The site on this DUF6876 domain-containing protein from Arundinibacter roseus posed a problem of mixed chemistry: greasy side chains on strands lay beside loops bearing acidic, polar and aromatic groups. A binder had to cover the former without stranding the latter away from water. All structures and binding effects described here were computed, and none were measured.

Target sequence: MEVQFNLNERYQQYCGTENLYQHWLPGMWFTDGAKAVAEEQQCFWLLDIIASHQLTQGVVGNYFQVWKLLRQKQGEFEVRCDDGNGKTLVSQCVWSPHFDHDLLTLWCVDGIMMVPSEY

Starting nanobody, numbered sequentially along the chain: QVQLVESGGGLVQAGDSLRVSCAGSGFTFSGYVTGWFRQAPGKEREFVASIVIPRITYYADSVRGRFTISRDNAESMMYLQMNSLKPEDTAVYYCAALEMNGHLELKPEDVDYWGQGTQVTVSS

Predicted complex (target, then binder):
């Protein structure tokens, strides 16, 4: 019950990106590492949530955003954005019964979604 | 009206360092890939380096490890620090900008805005 795997440990080899991939929301892009996470973990919906909040009051205008997917209980997660200094900017509950990990962190920097190791 | 203006070129000796700058006006660098090309006499304009944000950069193999690109969006400035210069680095260096299209190795035909160029000459 106390599996505390940070999924990001499986993506540490992504320490830079050769490509940027366009998200459907204008002005949003993602890196090789973020693409690998979204494809391998079947979580493109997480990139959609991050992108959808870029105009949300409290998030808009924040250059550097830390996005976390945090398991609350079986199938229930919190998607949480903070400013990199511990201040929560937005939080959203999601139902994702097939996501197998407890914690995933992505960063959004100037409209570019990435795994932290690529920054 | 978009403008890119290079500065800092000059004559140096092999092994020296030189920093060239590009000042942008009429747009913000955010949302653009910006970079440097160079053109030696009688040769085609070739890609040198590009940058989107501090950790997202790309370099031509001929300059990797010797040149460092950086960008300051707040000041609308881009820089190329050129170390360990060689005579074959002699060229006119051009600042370039284009809206992101997914590629970090830029092609001349995809560039939206060019600077006028600054001459860098490396003597042996």
């Amino acid at each position: 019950m106390e599996v505390q795997f940070n999924l990001n440990e499986r993506y540490q080899q992504y320490c830079g990106t050769e490509n940027l991939y366009q998200h459907w929301l204008p002005g949003m892009w993602f890196t090789d590492g973020a693409k690998a996470v979204a494809e391998e973990q079947q979580c493109f919906w997480l990139l959609d949530i991050i992108a959808s909040h870029q105009l949300t009051q409290g998030v808009v205008g924040n250059y550097f955003q830390v996005w976390k997917l945090l398991r609350q209980k079986q199938g229930e997660f919190e998607v949480r954005c903070d400013d990199g200094n511990g201040k929560t900017l937005v939080s959203q509950c999601v139902w994702s019964p097939h996501f197998d990990h407890d914690l995933l962190t992505l960063w959004c920097v100037d409209g570019i979604m990435m795994v932290p190791s690529e920054y | 009206q978009v403008q890119l203006v290079e500065s800092g070129g000059g004559l140096v000796q092999a092994g020296d360092s030189l920093r060239v700058s590009c000042a942008g006006s009429g747009f913000t660098f955010s949302g653009y890939v910006t970079g440097w090309f160079r053109q030696a006499p009688g040769k085609e304009r070739e890609f040198v380096a590009s940058i989107v944000i501090p950790r997202i950069t790309y370099y031509a193999d001929s300059v990797r490890g010797r040149f460092t690109i950086s960008r300051d969006n707040a000041e609308s400035m881009m820089y190329l620090q050129m170390n360990s210069l060689k005579p074959e680095d002699t060229a006119v260096y051009y600042c370039a900008a284009l809206e992101m299209n997914g590629h970090l190795e830029l092609k001349p035909e995809d560039v939206d805005y060019w600077g006028q160029g600054t001459q860098v000459t490396v003597s042996s």

In CDR2 of the starting binder, Val52 rested on target Leu20, Ile53 on Val109, Ile112 and Tyr119, and Ile56 on Ile112, while Arg55 lay against Tyr119 and hydrogen-bonded to its backbone. In CDR3, Met100 met target Trp29, Gly102 made a backbone hydrogen bond with Leu20, and Leu104 covered Thr17 and Glu18. Ser30 in CDR1 hydrogen-bonded to target Asp110. This design was the first baseline, and all mutations were made on the binder.

Round 1 introduced S30H, I53S and I56L, and predicted affinity was far lower than the baseline's. No reliable pose emerged. A serine at 53 could hardly have covered target Val109 and Ile112 as isoleucine had, though the other two changes may have contributed.

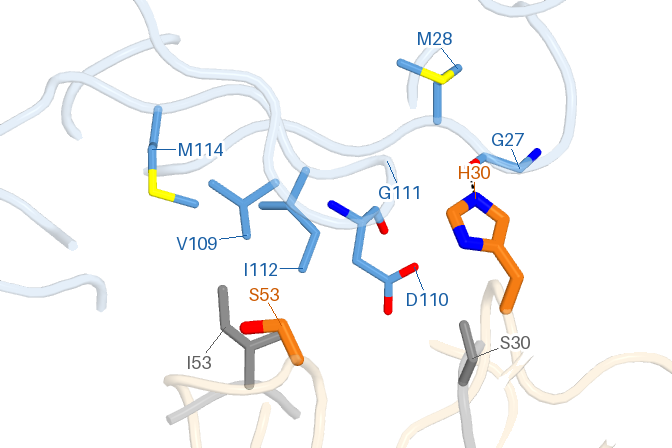
I53S and S30H near target Val109, Asp110 and Ile112, with old side chains gray, new ones orange and target residues blue. Here and below, any dashes link polar atoms that lie close in one sampled model; some don't hold up in repeat predictions, and the text doesn't count them.

In round 2, I53V, I56V and N101I appeared to compromise predicted binding. Each valine removed a carbon from the CDR2 contact with target Ile112, and Ile101 replaced an amide that had only grazed Trp29. The pose was uncertain, leaving lost hydrophobic reach as a guess.

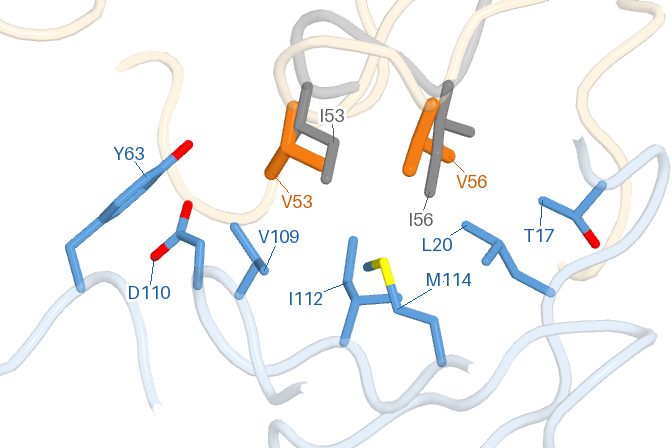
I53V and I56V near target Val109, Ile112 and Met114.

Round 3's variant, S30N, G102N and L104P, was predicted to bind far less strongly, with no dependable pose. Glycine tolerates tight spaces and unusual backbone angles, so its replacement may have disturbed the bond to target Leu20. Proline also restricted the backbone beside Thr17 and Glu18.

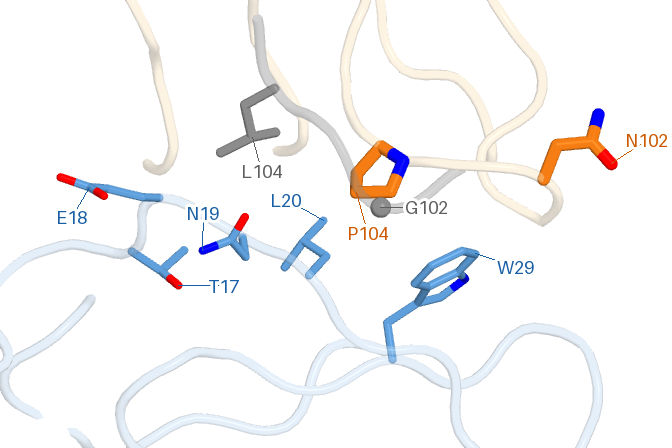
L104P and G102N laid onto the baseline's pose, near target Thr17, Glu18 and Leu20.

For round 4, M100D with L104F, the computed call was much worse. Aspartate offered a short, charged group where methionine had lain against target Trp29, and phenylalanine put a rigid ring by Thr17 and Glu18. Either might explain why the complex could not be placed with confidence.

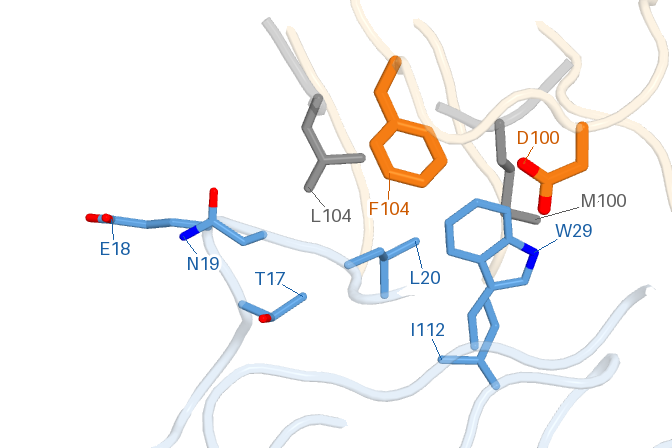
L104F and M100D near target Thr17, Glu18 and Trp29.

Round 5 paired I53T with G102F, and modelled affinity fell sharply. The pose was again unresolved. Threonine brought a hydroxyl to the target's greasy strands, and phenylalanine may have crowded the backbone's approach to Leu20.

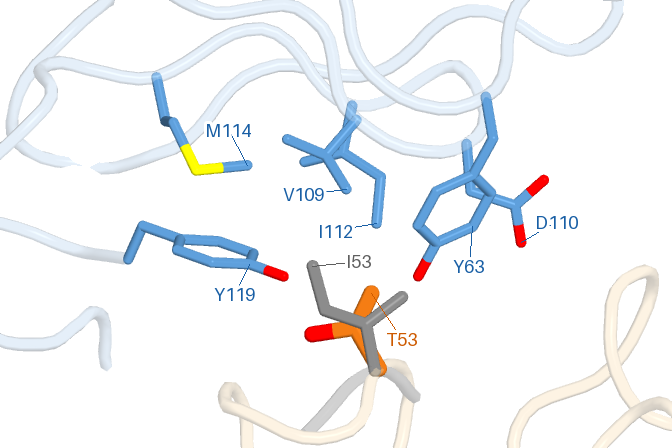
I53T laid onto the baseline's pose, near target Val109, Ile112 and Tyr119.

In round 6, M100K, N101T and H103S appeared to boost predicted binding, and became part of the baseline. Lys100 kept the contact with target Trp29, plausibly because its long carbon chain could stand in for methionine, and added a hydrogen bond through its backbone. Thr101 and Ser103 only brushed the target. Binder Leu104 gained a backbone bond with Glu18, Ile56 moved from Ile112 to Met114, and Arg55 lost its bond to Tyr119. No single mutation could be credited.

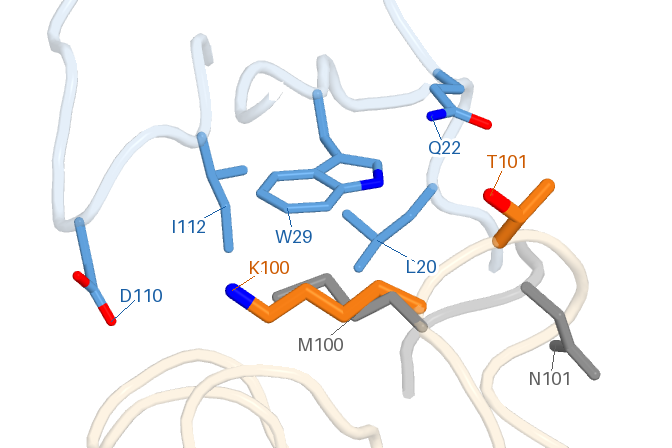
M100K and N101T near target Leu20, Gln22 and Trp29.

Round 7's G31D and I53L variant was predicted to bind more strongly, and both mutations were carried forward. Asp31, in CDR1, made no lasting contact. Ile53 had by then been touching target Val109, Asp110 and Ile112; leucine exchanged the acidic neighbour for Tyr119, arguably a better partner for a hydrocarbon. Binder Ile56 also reached Tyr119 but left Met114, and Lys100 lost its backbone bond.

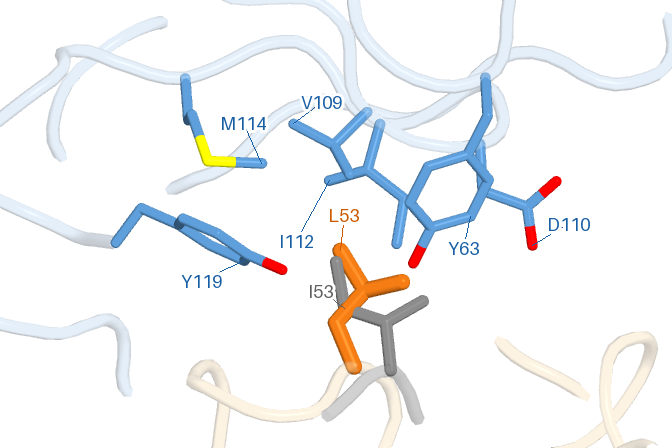
I53L near target Val109, Ile112 and Tyr119.

Round 8 brought V33I and L98R, and the computed call was much better, making this the baseline. Neither new side chain held a contact with the target, although Val33 had grazed Leu20. Binder Thr101 settled against Gln22, and Leu104 traded Leu20 for Asn19. The contacts did not explain so large a gain; an indirect effect on loop shape was possible.

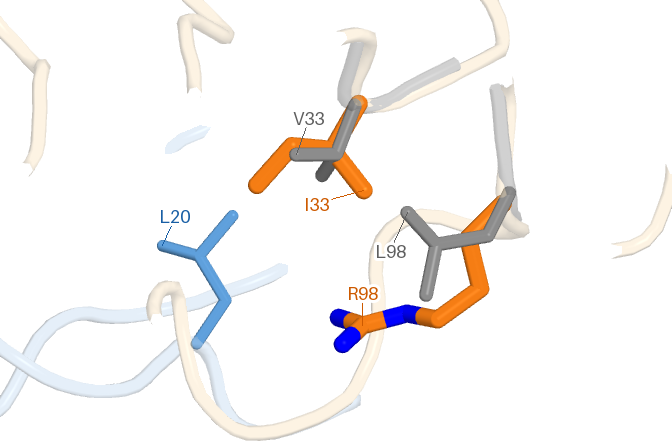
V33I and L98R with target Leu20.

With I56S and L104K in round 9, predicted affinity was far below the baseline's. Lys104 formed a salt bridge with target Glu18 and a hydrogen bond to the Thr17 backbone. Ser56, however, gave up the contacts isoleucine had been making with Met114 and Tyr119, while binder Val52 lost Leu20 and Ile112, and Leu53 lost Tyr119. The new polar bonds apparently could not repay the lost hydrophobic cover.

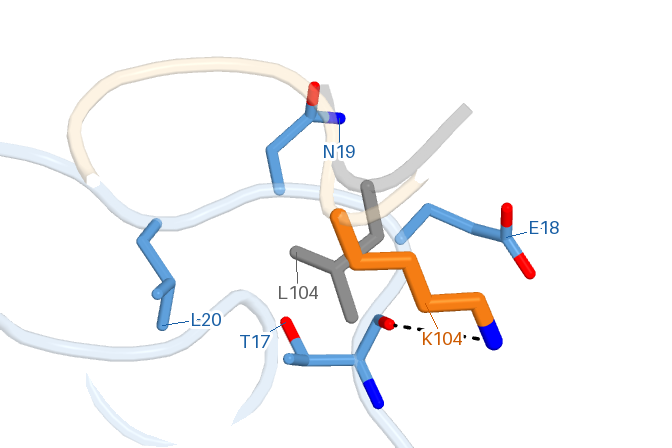
L104K near target Thr17, Glu18 and Asn19.

In round 10, R55Y and I56D appeared to damage predicted binding severely, and no trustworthy pose was found. Both original residues had leaned on target Tyr119. A carboxylate at 56 probably suited that ring and Met114 poorly, especially with acidic Glu118 nearby.

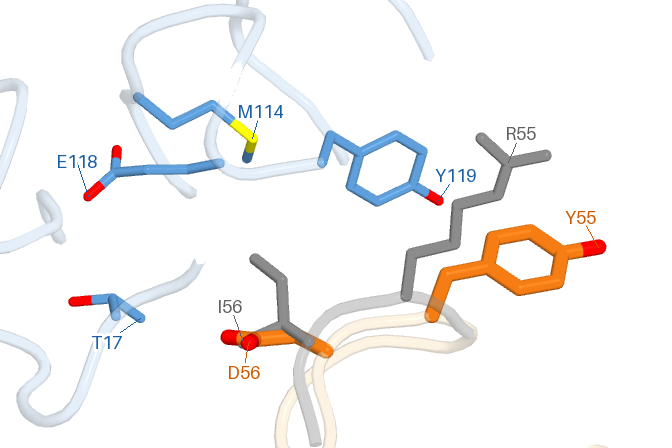
I56D and R55Y laid onto the baseline's pose, near target Met114, Glu118 and Tyr119.

Round 11's variant, T101N, S103R and E105L, was expected to bind less strongly. Thr101 had been hydrogen-bonding to target Trp29; asparagine stayed against Gln22 but bonded to that residue's backbone instead. Arg103 only skimmed Glu18 and Asn19, Leu105 stayed clear, and binder Tyr58 lost its contact with Glu18. The lost Trp29 bond was one plausible cost.

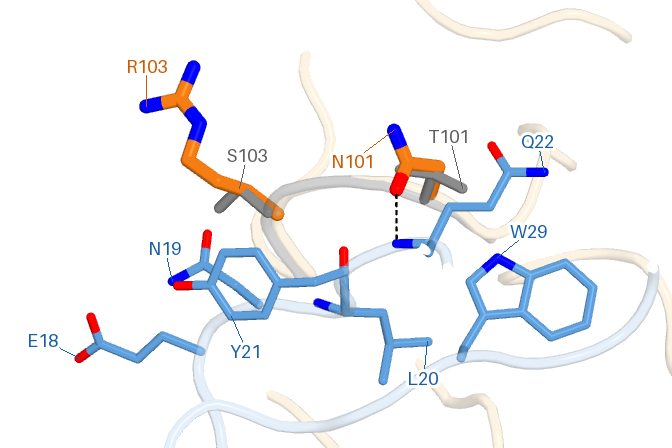
T101N and S103R near target Glu18, Gln22 and Trp29.

For round 12, P54S with T101Y, the computed call was much worse. Tyr101 lay against target Trp29 but lost threonine's hydrogen bond and its Gln22 contact. Pro54 had only brushed Tyr63 and Tyr119, yet its rigidity may have supported CDR2, since binder Val52 now lost Ile112 and Ile56 lost Tyr119. New hydrogen bonds from Lys100 did not seem to compensate.

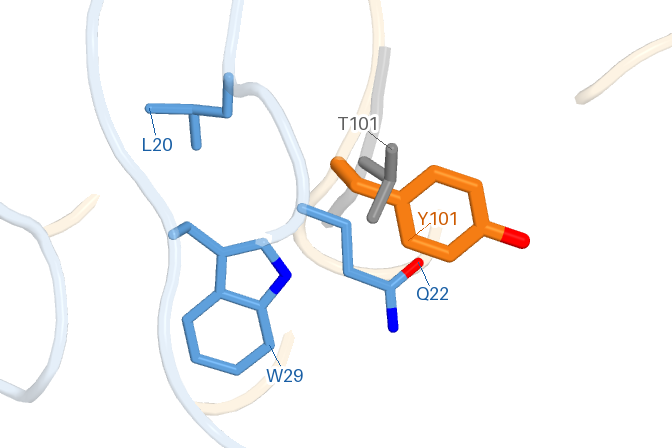
T101Y near target Leu20, Gln22 and Trp29.

After S30E and Y58H in round 13, predicted affinity was about the same, so the baseline stayed. Glu30 just grazed target Asp110, as serine had by this stage, and His58 dropped tyrosine's contact with Glu18. Both positions seemed peripheral.

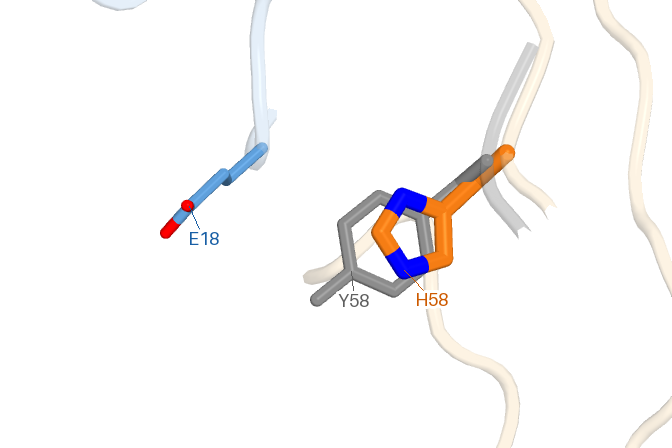
Y58H near target Glu18.

In round 14, V52R and L53E appeared to undermine predicted binding badly. They placed charges where hydrocarbon had covered target Leu20, Val109, Ile112 and Tyr119. Stripping water from charged groups is costly, a likely reason that no convincing pose formed.

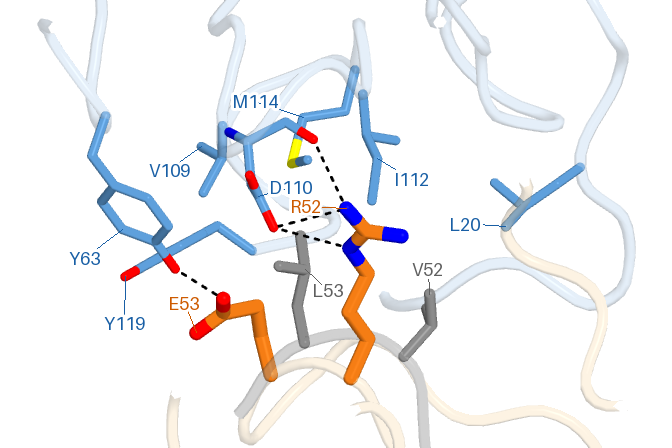
L53E and V52R near target Leu20, Val109, Ile112 and Tyr119.

Round 15's R55L and I56Q variant was predicted to bind far less strongly. Leu55 still touched target Tyr119, whereas Gln56 swapped the Met114 and Tyr119 packing for a hydrogen bond to the Glu118 backbone. Binder Val52 and Leu53 lost the same contacts as in round 9, suggesting that the CDR2 hydrophobes worked as a unit.

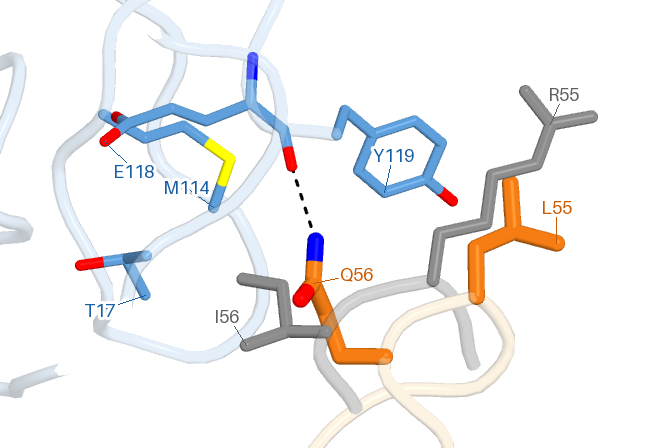
I56Q and R55L near target Met114, Glu118 and Tyr119.

For round 16, S30R with L104S, the computed call was much worse. Arg30 made a salt bridge with target Asp110, and Ser104 hydrogen-bonded to the Thr17 and Glu18 backbones. But leucine's packing disappeared, and binder Val52 came away from Leu20 and Ile112. Added polar bonds again coincided with lost nonpolar contact.

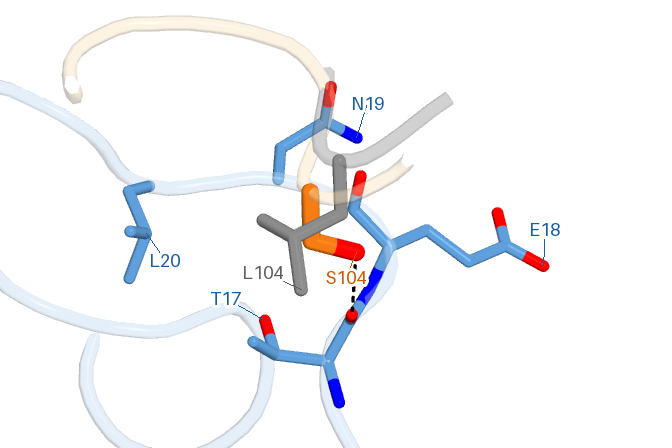
L104S near target Thr17, Glu18 and Asn19.

The best design was the one from round 8, carrying G31D, V33I, I53L, L98R, M100K, N101T and H103S. It was predicted to bind far better than the start, with a confidently modelled interface.

Final sequence: QVQLVESGGGLVQAGDSLRVSCAGSGFTFSDYITGWFRQAPGKEREFVASIVLPRITYYADSVRGRFTISRDNAESMMYLQMNSLKPEDTAVYYCAAREKTGSLELKPEDVDYWGQGTQVTVSS

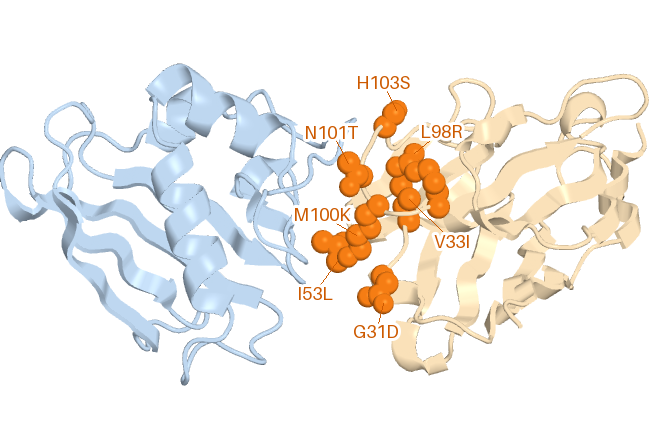
The final complex, with the target pale blue, the binder pale orange and side chains that differ from the start as orange spheres.

For this target, the predictions favored an aliphatic CDR2 cluster: Val52 on target Leu20 and Ile112, Leu53 on Val109, Ile112 and Tyr119, and Ile56 on Met114 and Tyr119, alongside Pro54 and Arg55. In CDR3 they favored a long side chain at 100 against Trp29, a small hydrogen-bonding threonine at 101, glycine at 102 for the backbone bond with Leu20, and leucine at 104 over Thr17, Glu18 and Asn19. Ile33 and Arg98 were worth keeping together despite their lack of direct contact. The predictions argued against shrinking the CDR2 hydrophobes or making them polar, adding bulk at 101 or 102, and chasing salt bridges at the expense of packing. Because mutations always came in groups, these preferences remained inferences.